# Mutations of a minibinder against a Pseudomonas DUF3861 domain-containing protein

Target, a DUF3861 domain-containing protein from Pseudomonas: MKANHYQISIQPLDEQSEGAPPALQFEFVNHDDLLHIVELLQAGLSYAPASTAALAIGVKLFSAVMLANRYDPLFADIDPAMRAFIRKLKQRVSAVSLTSGATQP

Starting minibinder, 79 residues: SVYREVFDALQVMMLSLFSKELYKYLAKKLSKLVKKIKNKKVKKLVKKAIKLAKAGKEDELDEVAEEAYEAVQEVIESQ

A model of the two together, with the target as the first chain:
């Protein structure tokens, strides 16, 4: 399966960051199309678009680290909760798509 | 073991969002693994997950995948 390659960059927005390189930069490799996930969640959730993007990216970054370290006891309690949360996100988005389709002529 | 491979594939499946290509890929992987499963409960649940993943029924898939995951976990813990 082909993986998607992303560059994640954190840039402070103070005067010391003007013209400087990113304070943090790393590659993130994932099988999911992150930008598509952001679009779907933004369409299906009622939060501000920036908050929703942060949520989508945060969930995928966290889940990737959890999967890479799946036998570390650090993740034992959060693993089932994360699966349940992701399922709820999908269900919420799917419910909006069904109601939006009903208004088509 | 085959159970560990199934366990890992199911975890990836449940942590994925809106990825029909990934579900099809994982269904193909699970189809090869299911032939090696001797536990009848696990085999039945994995076969159901495979069918739902191929059909693109994500919500039903997540429910069955969780059931299969728990069943596989019980087998791994009994070994």
């Amino acid at each position: 399966m082909k993986a998607n390659h992303y560059q994640i960059s954190i840039q402070p927005l103070d005067e010391q960051s003007e013209g400087a390189p990113p304070a943090l930069q790393f590659e993130f490799v994932n099988h999911d199309d992150l930008l598509h996930i952001v679009e779907l969640l933004q369409a299906g959730l009622s939060y501000a678009p920036a908050s929703t993007a942060a949520l989508a990216i945060g969930v995928k970054l966290f889940s990737a680290v959890m999967l890479a370290n799946r036998y570390d006891p650090l993740f034992a309690d959060i693993d089932p909760a994360m699966r349940a949360f992701i399922r709820k996100l999908k269900q919420r988005v799917s419910a909006v798509s069904l109601t939006s389709g009903a208004t088509q002529p | 073991s085959v159970y560990r491979e199934v366990f890992d594939a199911l975890q990836v499946m449940m942590l994925s969002l809106f990825s029909k290509e990934l579900y099809k890929y994982l269904a193909k992987k699970l189809s090869k693994l299911v032939k090696k499963i001797k536990n009848k409960k696990v085999k039945k649940l994995v076969k159901k997950a495979i069918k739902l993943a191929k059909a693109g029924k994500e919500d039903e898939l997540d429910e069955v995948a969780e059931e299969a995951y728990e069943a596989v976990q019980e087998v791994i813990e009994s070994q």

The target site combines a largely nonpolar surface, including Ile37, Leu40, Leu41, Met66, Leu67, Met82, Ile86 and Val93, with the basic residues Lys60, Arg70, Arg83, Arg87 and Lys90. The binder's helix 1 and the following loop lie against the nonpolar surface, helix 2 touches target Met1 and His31, and acidic residues of helix 4 face target Arg83, Arg87 and Lys90.

All structures and effects come from computational prediction, and none has been tested experimentally. Each trial mutates the best binder so far, called the template, and is compared with it.

## Trial 1: Met13Arg

Met13Arg comes out far behind in the prediction. The methionine, in helix 1, only grazes target Lys90, and the arginine variant cannot be placed reliably. So slight a contact explains little, although a positive charge near the lysine may be unfavorable. The starting design remains the template.

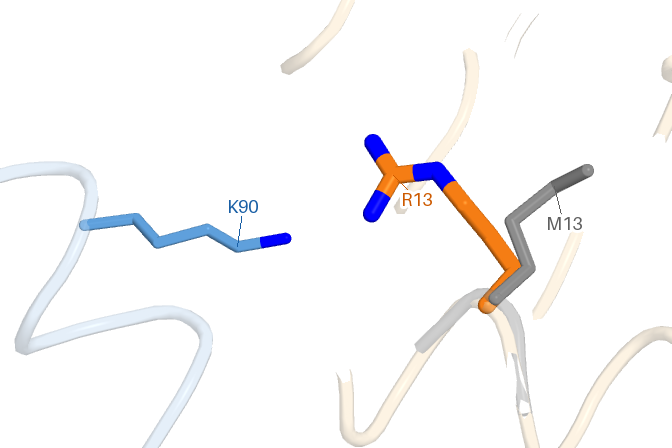
Met13Arg near target Lys90, with the old side chain gray, the new one orange and target residues blue. Here and below, any dashes link polar atoms that lie close in one sampled model; the text counts only contacts that most of the models share.

## Trial 2: Leu17His

Predicted binding is much weaker with Leu17His. The loop leucine rests against target Ile37 and Ile86; histidine keeps both contacts and adds target Lys60. With neither contact lost, the likely cost is placing a polar, rigid ring between aliphatic side chains. The mutation is dropped.

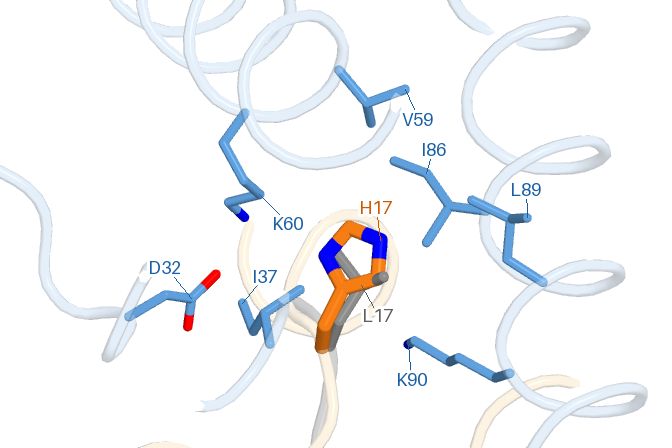
Leu17His among target Ile37, Lys60, Ile86 and Lys90.

## Trial 3: Leu17Lys, Tyr69Trp

Leu17Lys with Tyr69Trp underperforms severely in silico and yields no dependable binding geometry. Lysine would bring charge to target Ile37 and Ile86, while tryptophan in helix 4 lacks the hydroxyl with which tyrosine can bond to target Asp79. Either could contribute, and neither is kept.

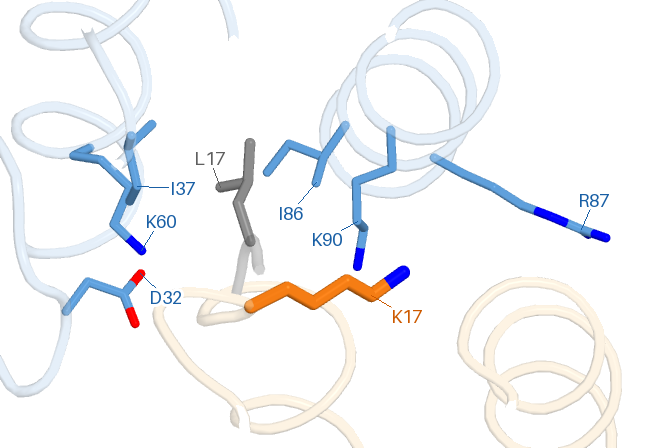
Leu17Lys laid onto the template's pose, with target Ile37, Lys60, Ile86 and Lys90.

## Trial 4: Phe18Tyr, Glu63Trp, Tyr69Arg

Phe18Tyr, Glu63Trp and Tyr69Arg are together predicted to destabilize the complex greatly. The resulting pose is uncertain, so explanations rest on the template. Loop residue 18 gains a hydroxyl near target Leu40, Leu41 and Val93, residue 63 can no longer form a salt bridge with target Arg87, and residue 69 brings positive charge toward target Arg83. The template stands.

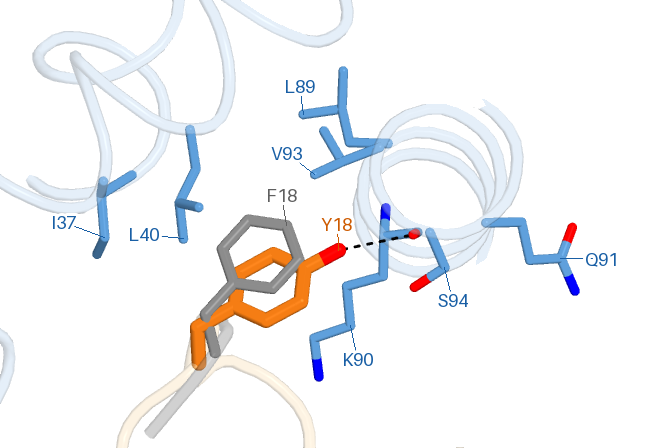
Phe18Tyr with target Ile37, Leu40, Lys90 and Val93.

## Trial 5: Phe18Gly, Tyr25Arg, Glu58Ser

The variant carrying Phe18Gly, Tyr25Arg and Glu58Ser is inferior by the score. Glycine gives up the ring's contacts with target Leu40, Leu41 and Val93, arginine in helix 2 leaves target Met1, and serine in helix 4 loses the salt bridge to target Lys90. New contacts elsewhere, including binder Leu17 with target Leu89, apparently fail to compensate. All are discarded.

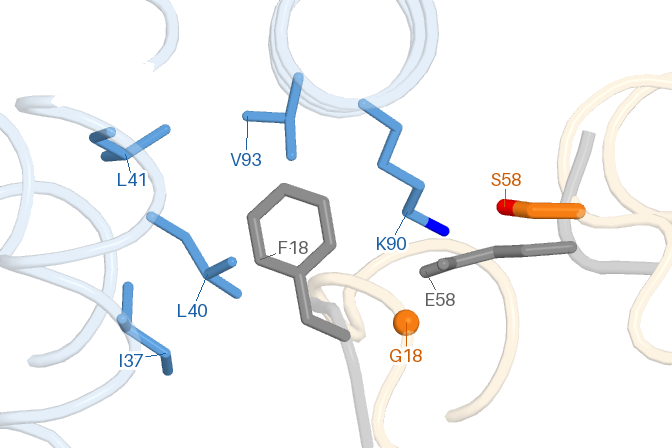
Phe18Gly and Glu58Ser with target Leu40, Leu41, Lys90 and Val93.

## Trial 6: Leu17Ile, Tyr23Leu, Tyr69Leu

Leu17Ile, Tyr23Leu and Tyr69Leu jointly come out ahead in the prediction. Isoleucine stays against target Ile37 and exchanges Ile86 for Lys60. Residue 23, in helix 2, loses its hydrogen bond to target Lys90, and residue 69 loses its bond to target Asp79 while still touching Arg83. Binder Asp59 gains a backbone hydrogen bond with target Arg87. These contacts do not readily explain the gain or single out a mutation. The variant becomes the template.

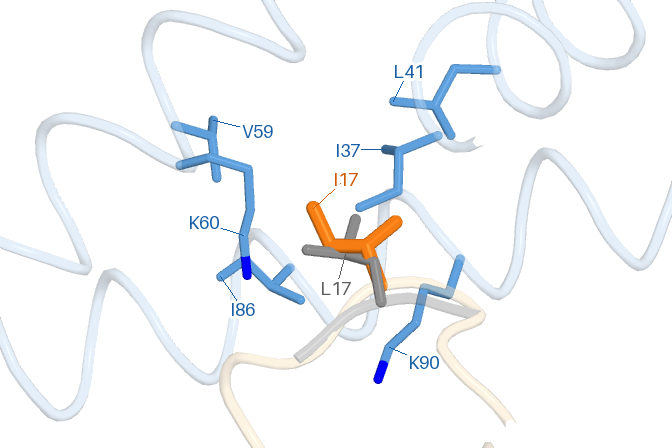
Leu17Ile among target Ile37, Leu41, Lys60 and Ile86.

## Trial 7: Arg4Gln, Phe18Leu, Leu22Ala

With Arg4Gln, Phe18Leu and Leu22Ala, predicted binding is weaker. Glutamine in helix 1 preserves arginine's interactions with target Tyr71. However, Leu18 no longer reaches target Leu41, and Ala22 in helix 2 loses target Met1, merely brushing His31. Reduced nonpolar contact is a plausible cause, and the template is unchanged.

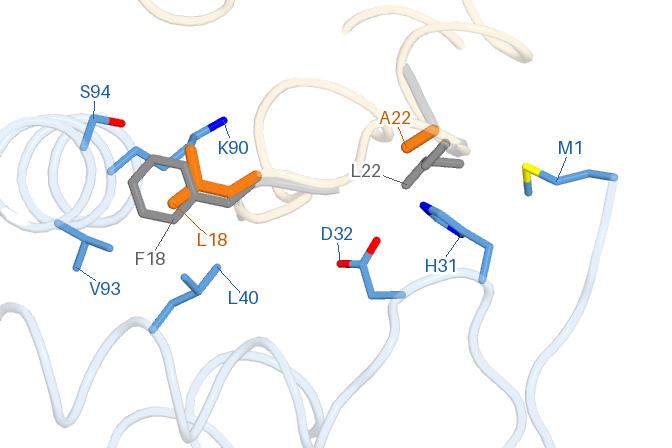
Phe18Leu and Leu22Ala with target Met1, His31, Leu40 and Val93.

## Trial 8: Arg4Met, Asp59Glu, Asp62Trp

The combination of Arg4Met, Asp59Glu and Asp62Trp is markedly inferior by the score. Methionine touches target Tyr71 without the former hydrogen bond. In helix 4, Glu59 keeps a hydrogen bond to target Gln91 but loses the salt bridge to Arg87, and Trp62 forfeits the bridge to target Lys90. Poorer charge pairing probably contributes. None is retained.

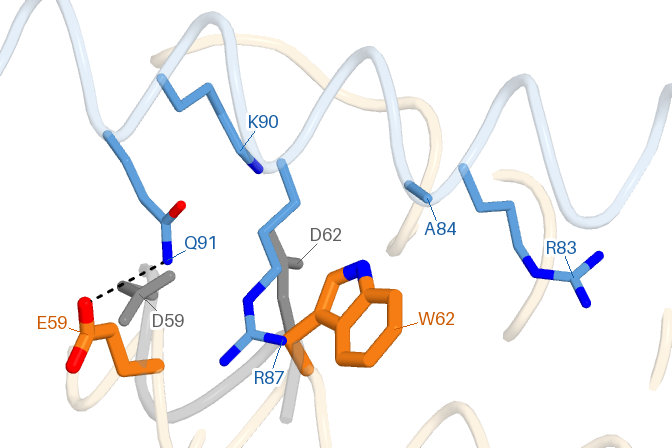
Asp59Glu and Asp62Trp facing target Arg87, Lys90 and Gln91.

## Trial 9: Met14Gln

Met14Gln leaves predicted binding essentially unchanged. Like methionine, glutamine in helix 1 lies against target Arg83, and it adds a hydrogen bond to that residue. The bond may only offset the cost of removing water from polar groups. The template keeps Met14.

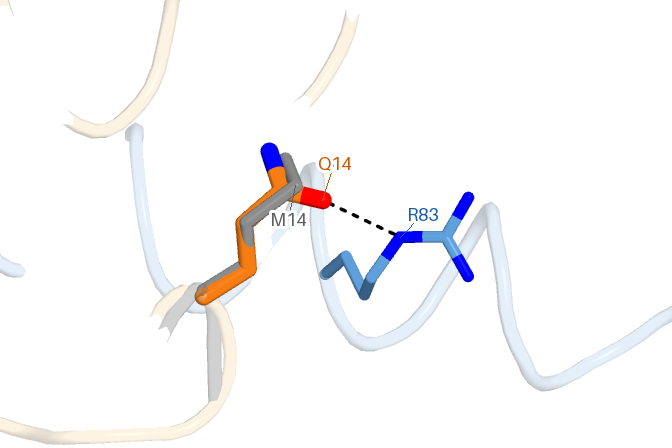
Met14Gln beside target Arg83.

## Trial 10: Phe7Gln, Leu69Tyr

Phe7Gln with Leu69Tyr outperforms the template in silico. Residue 7, in helix 1, has no persistent target contact in either form. The restored Tyr69 touches target Arg83, as leucine did, without recovering its hydrogen bond to Asp79. The contacts leave the gain unexplained, and both mutations are carried forward.

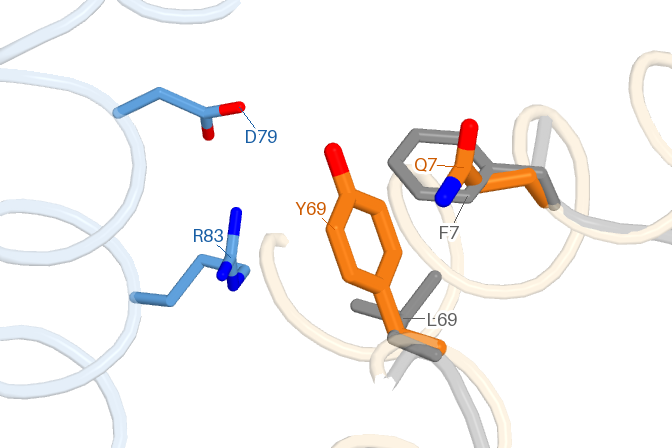
Leu69Tyr and Phe7Gln, shown with target Asp79 and Arg83.

## Trial 11: Met14Trp, Leu22Arg, Tyr69Glu

Met14Trp, Leu22Arg and Tyr69Glu together fall far behind in the prediction, with no reliable placement of the binder. Residues 14 and 69 both adjoin target Arg83 in the template, and residue 22 adjoins target Met1. Tryptophan may crowd the interface, or the new charges may disrupt nonpolar contact. The set is discarded.

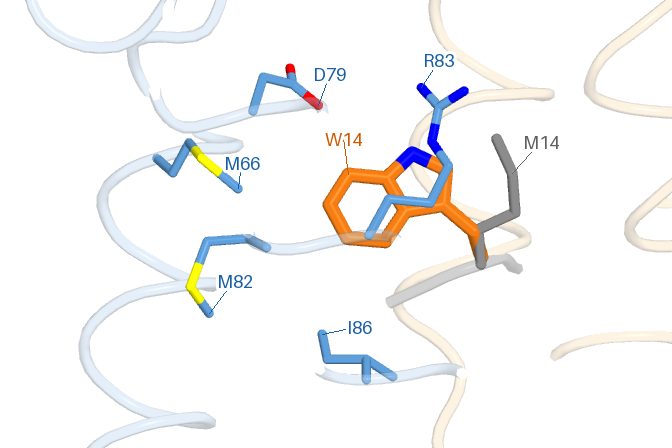
Met14Trp with target Met66, Asp79, Met82, Arg83 and Ile86.

## Trial 12: Met14Gln

On the current template, Met14Gln is again about level by the score. Glutamine maintains the contact with target Arg83, this time without a hydrogen bond, and binder Ile17 picks up target Ile86 and Lys90. Position 14 appears to accept either side chain, perhaps because they are similar in size. Methionine stays.

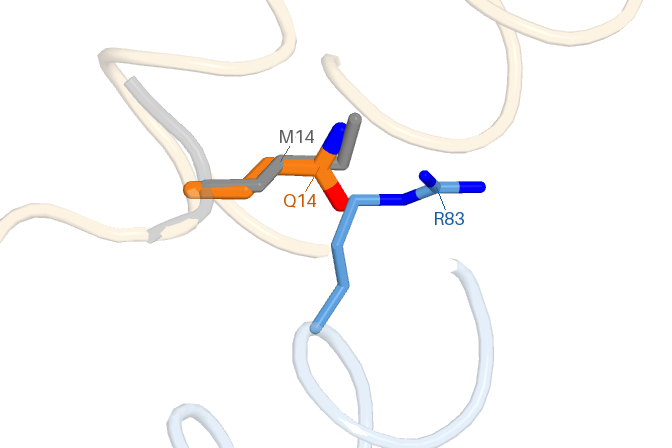
Met14Gln next to target Arg83.

## Trial 13: Asp62Phe

Asp62Phe is predicted to destabilize the complex substantially. The ring lies against target Arg83 and Arg87 but cannot replace aspartate's salt bridge to Lys90, and binder Glu58 also loses close contact with that lysine. Consistent with Asp62Trp in trial 8, this suggests that negative charge matters more here than added surface. Asp62 is retained.

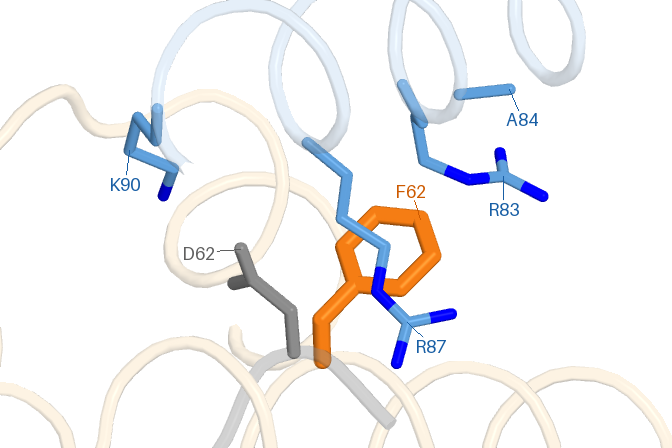
Asp62Phe facing target Arg83, Arg87 and Lys90.

## Trial 14: Ile17Met

Predicted binding is stronger with Ile17Met. Isoleucine touches target Ile37 and Lys60; methionine also reaches Ile86, Leu89 and Lys90 and makes a backbone hydrogen bond with target Asp32. Nearby, binder Ser16 replaces Ser19 in bonding to Asp32, and binder Phe18 gains target Ile37. A long, flexible, nonpolar side chain seems to fill this pocket more completely. Met17 enters the template.

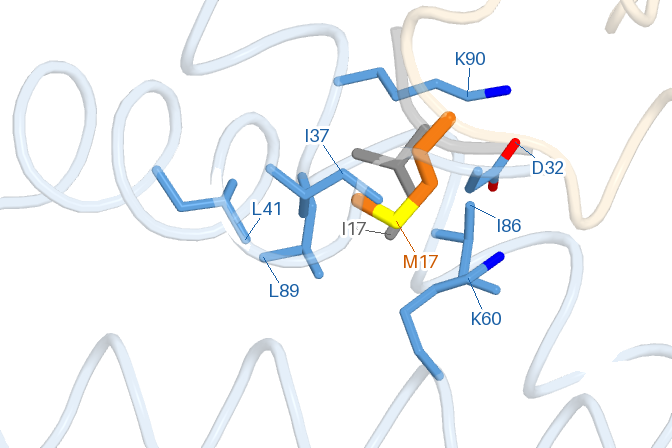
Ile17Met among target Asp32, Ile37, Lys60, Ile86, Leu89 and Lys90.

## Trial 15: Ser16Gly, Asp59Leu

Ser16Gly with Asp59Leu performs on a par with the template in silico. Glycine in the loop loses the hydrogen bond to target Asp32 but keeps the backbone bond to Lys90. Leu59 trades polar interactions with target Arg87 and Gln91 for packing against Lys90 and Gln91. The lost bonds may be dispensable, or the changes may cancel. Neither is adopted.

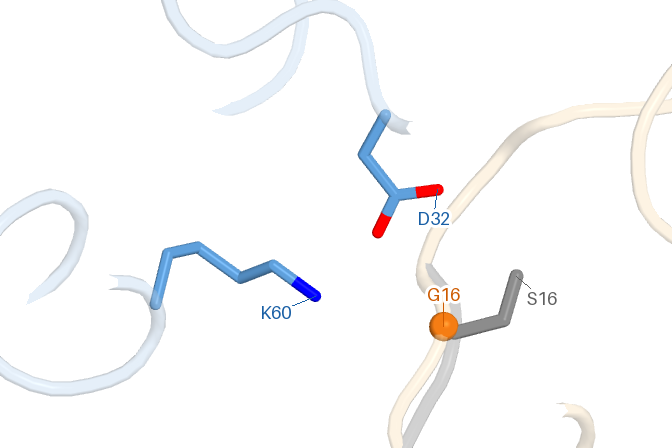
Ser16Gly with target Asp32 and Lys60.

## Trial 16: Gln11Leu, Met14Gln, Met17Leu

Gln11Leu, Met14Gln and Met17Leu together underperform in silico. Leu11, in helix 1, touches target Leu67, Arg70 and Arg83 but loses glutamine's hydrogen bonds to Arg70 and Asp79. Gln14 stays against target Arg83, while Leu17 falls short of target Leu89. Since Met14Gln was neutral on earlier templates, positions 11 and 17 are the likelier causes. The template is kept.

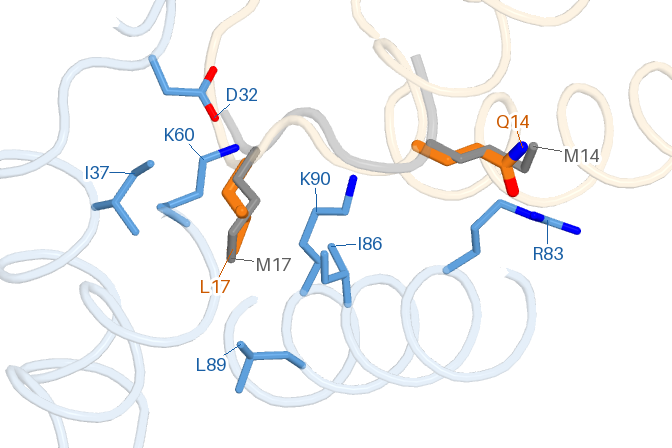
Met17Leu and Met14Gln with target Ile37, Arg83, Ile86 and Leu89.

## Trial 17: Arg4Asn, Phe18Leu

Arg4Asn plus Phe18Leu comes out behind in the prediction. The shorter asparagine scarcely reaches target Tyr71, and Leu18 keeps target Val93 but loses Ile37, Leu40 and Lys90. As in trial 7, leucine covers less of the patch than phenylalanine, although its effect is not isolated. Both mutations are dropped.

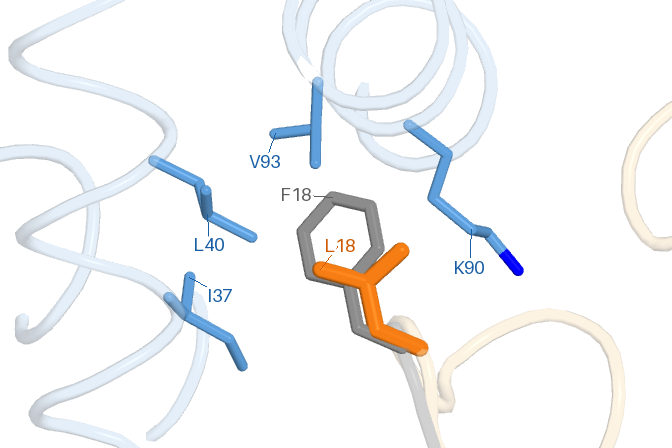
Phe18Leu with target Ile37, Leu40, Lys90 and Val93.

## Trial 18: Gln11Met, Met17Tyr

The variant with Gln11Met and Met17Tyr is far inferior by the score. Met11 touches target Leu67 and Arg83 but lacks the hydrogen bonds to Arg70 and Asp79. Tyr17 extends to target Leu41 and Val59, yet loses Lys90 and the backbone bond to Asp32. The lost bonds, a bulky polar ring in the pocket, or both may be responsible. The template is unchanged.

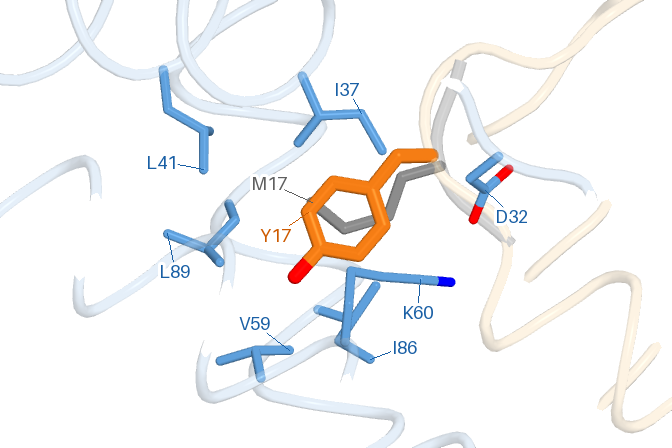
Met17Tyr among target Asp32, Ile37, Leu41, Val59, Lys60 and Ile86.

## Final design and what the target favors

The best design is the template from trial 14: SVYREVQDALQVMMLSMFSKELLKYLAKKLSKLVKKIKNKKVKKLVKKAIKLAKAGKEDELDEVAEEAYEAVQEVIESQ

It differs from the start by Phe7Gln, Leu17Met and Tyr23Leu. Its predicted binding is much stronger, and its interface is modelled with confidence.

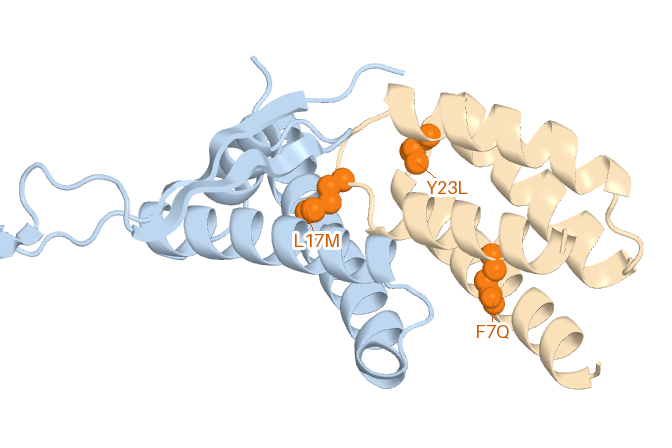
The whole final complex, with the target pale blue, the binder pale orange and side chains that differ from the start as orange spheres.

The predictions favor a nonpolar center formed by binder positions 15, 17 and 18. Leu15, never varied, contacts target Met66, Leu67, Met82 and Ile86. Position 17 does best with flexible methionine reaching from target Ile37 to Leu89; histidine is strongly disfavored, as are combinations containing lysine or tyrosine there. Position 18 appears to suit phenylalanine against target Leu40 and Val93, though every replacement came with other mutations.

Around this center, the predictions favor complementary polar groups. Binder Asp62 pairs with target Lys90, and aromatic replacements are best avoided. Binder Asp8, Glu58, Glu63 and Glu66 also form salt bridges to basic target residues, although their individual value is untested. Binder Gln11 bonds to target Arg70 and Asp79, and both variants making it nonpolar lose ground. Position 14 tolerates glutamine, and Ser16 and Asp59 can be replaced together, whereas arginine at position 13 is strongly disfavored. Extra contacts alone do not ensure stronger predicted binding: the side chain's shape and polarity must suit the surface it meets.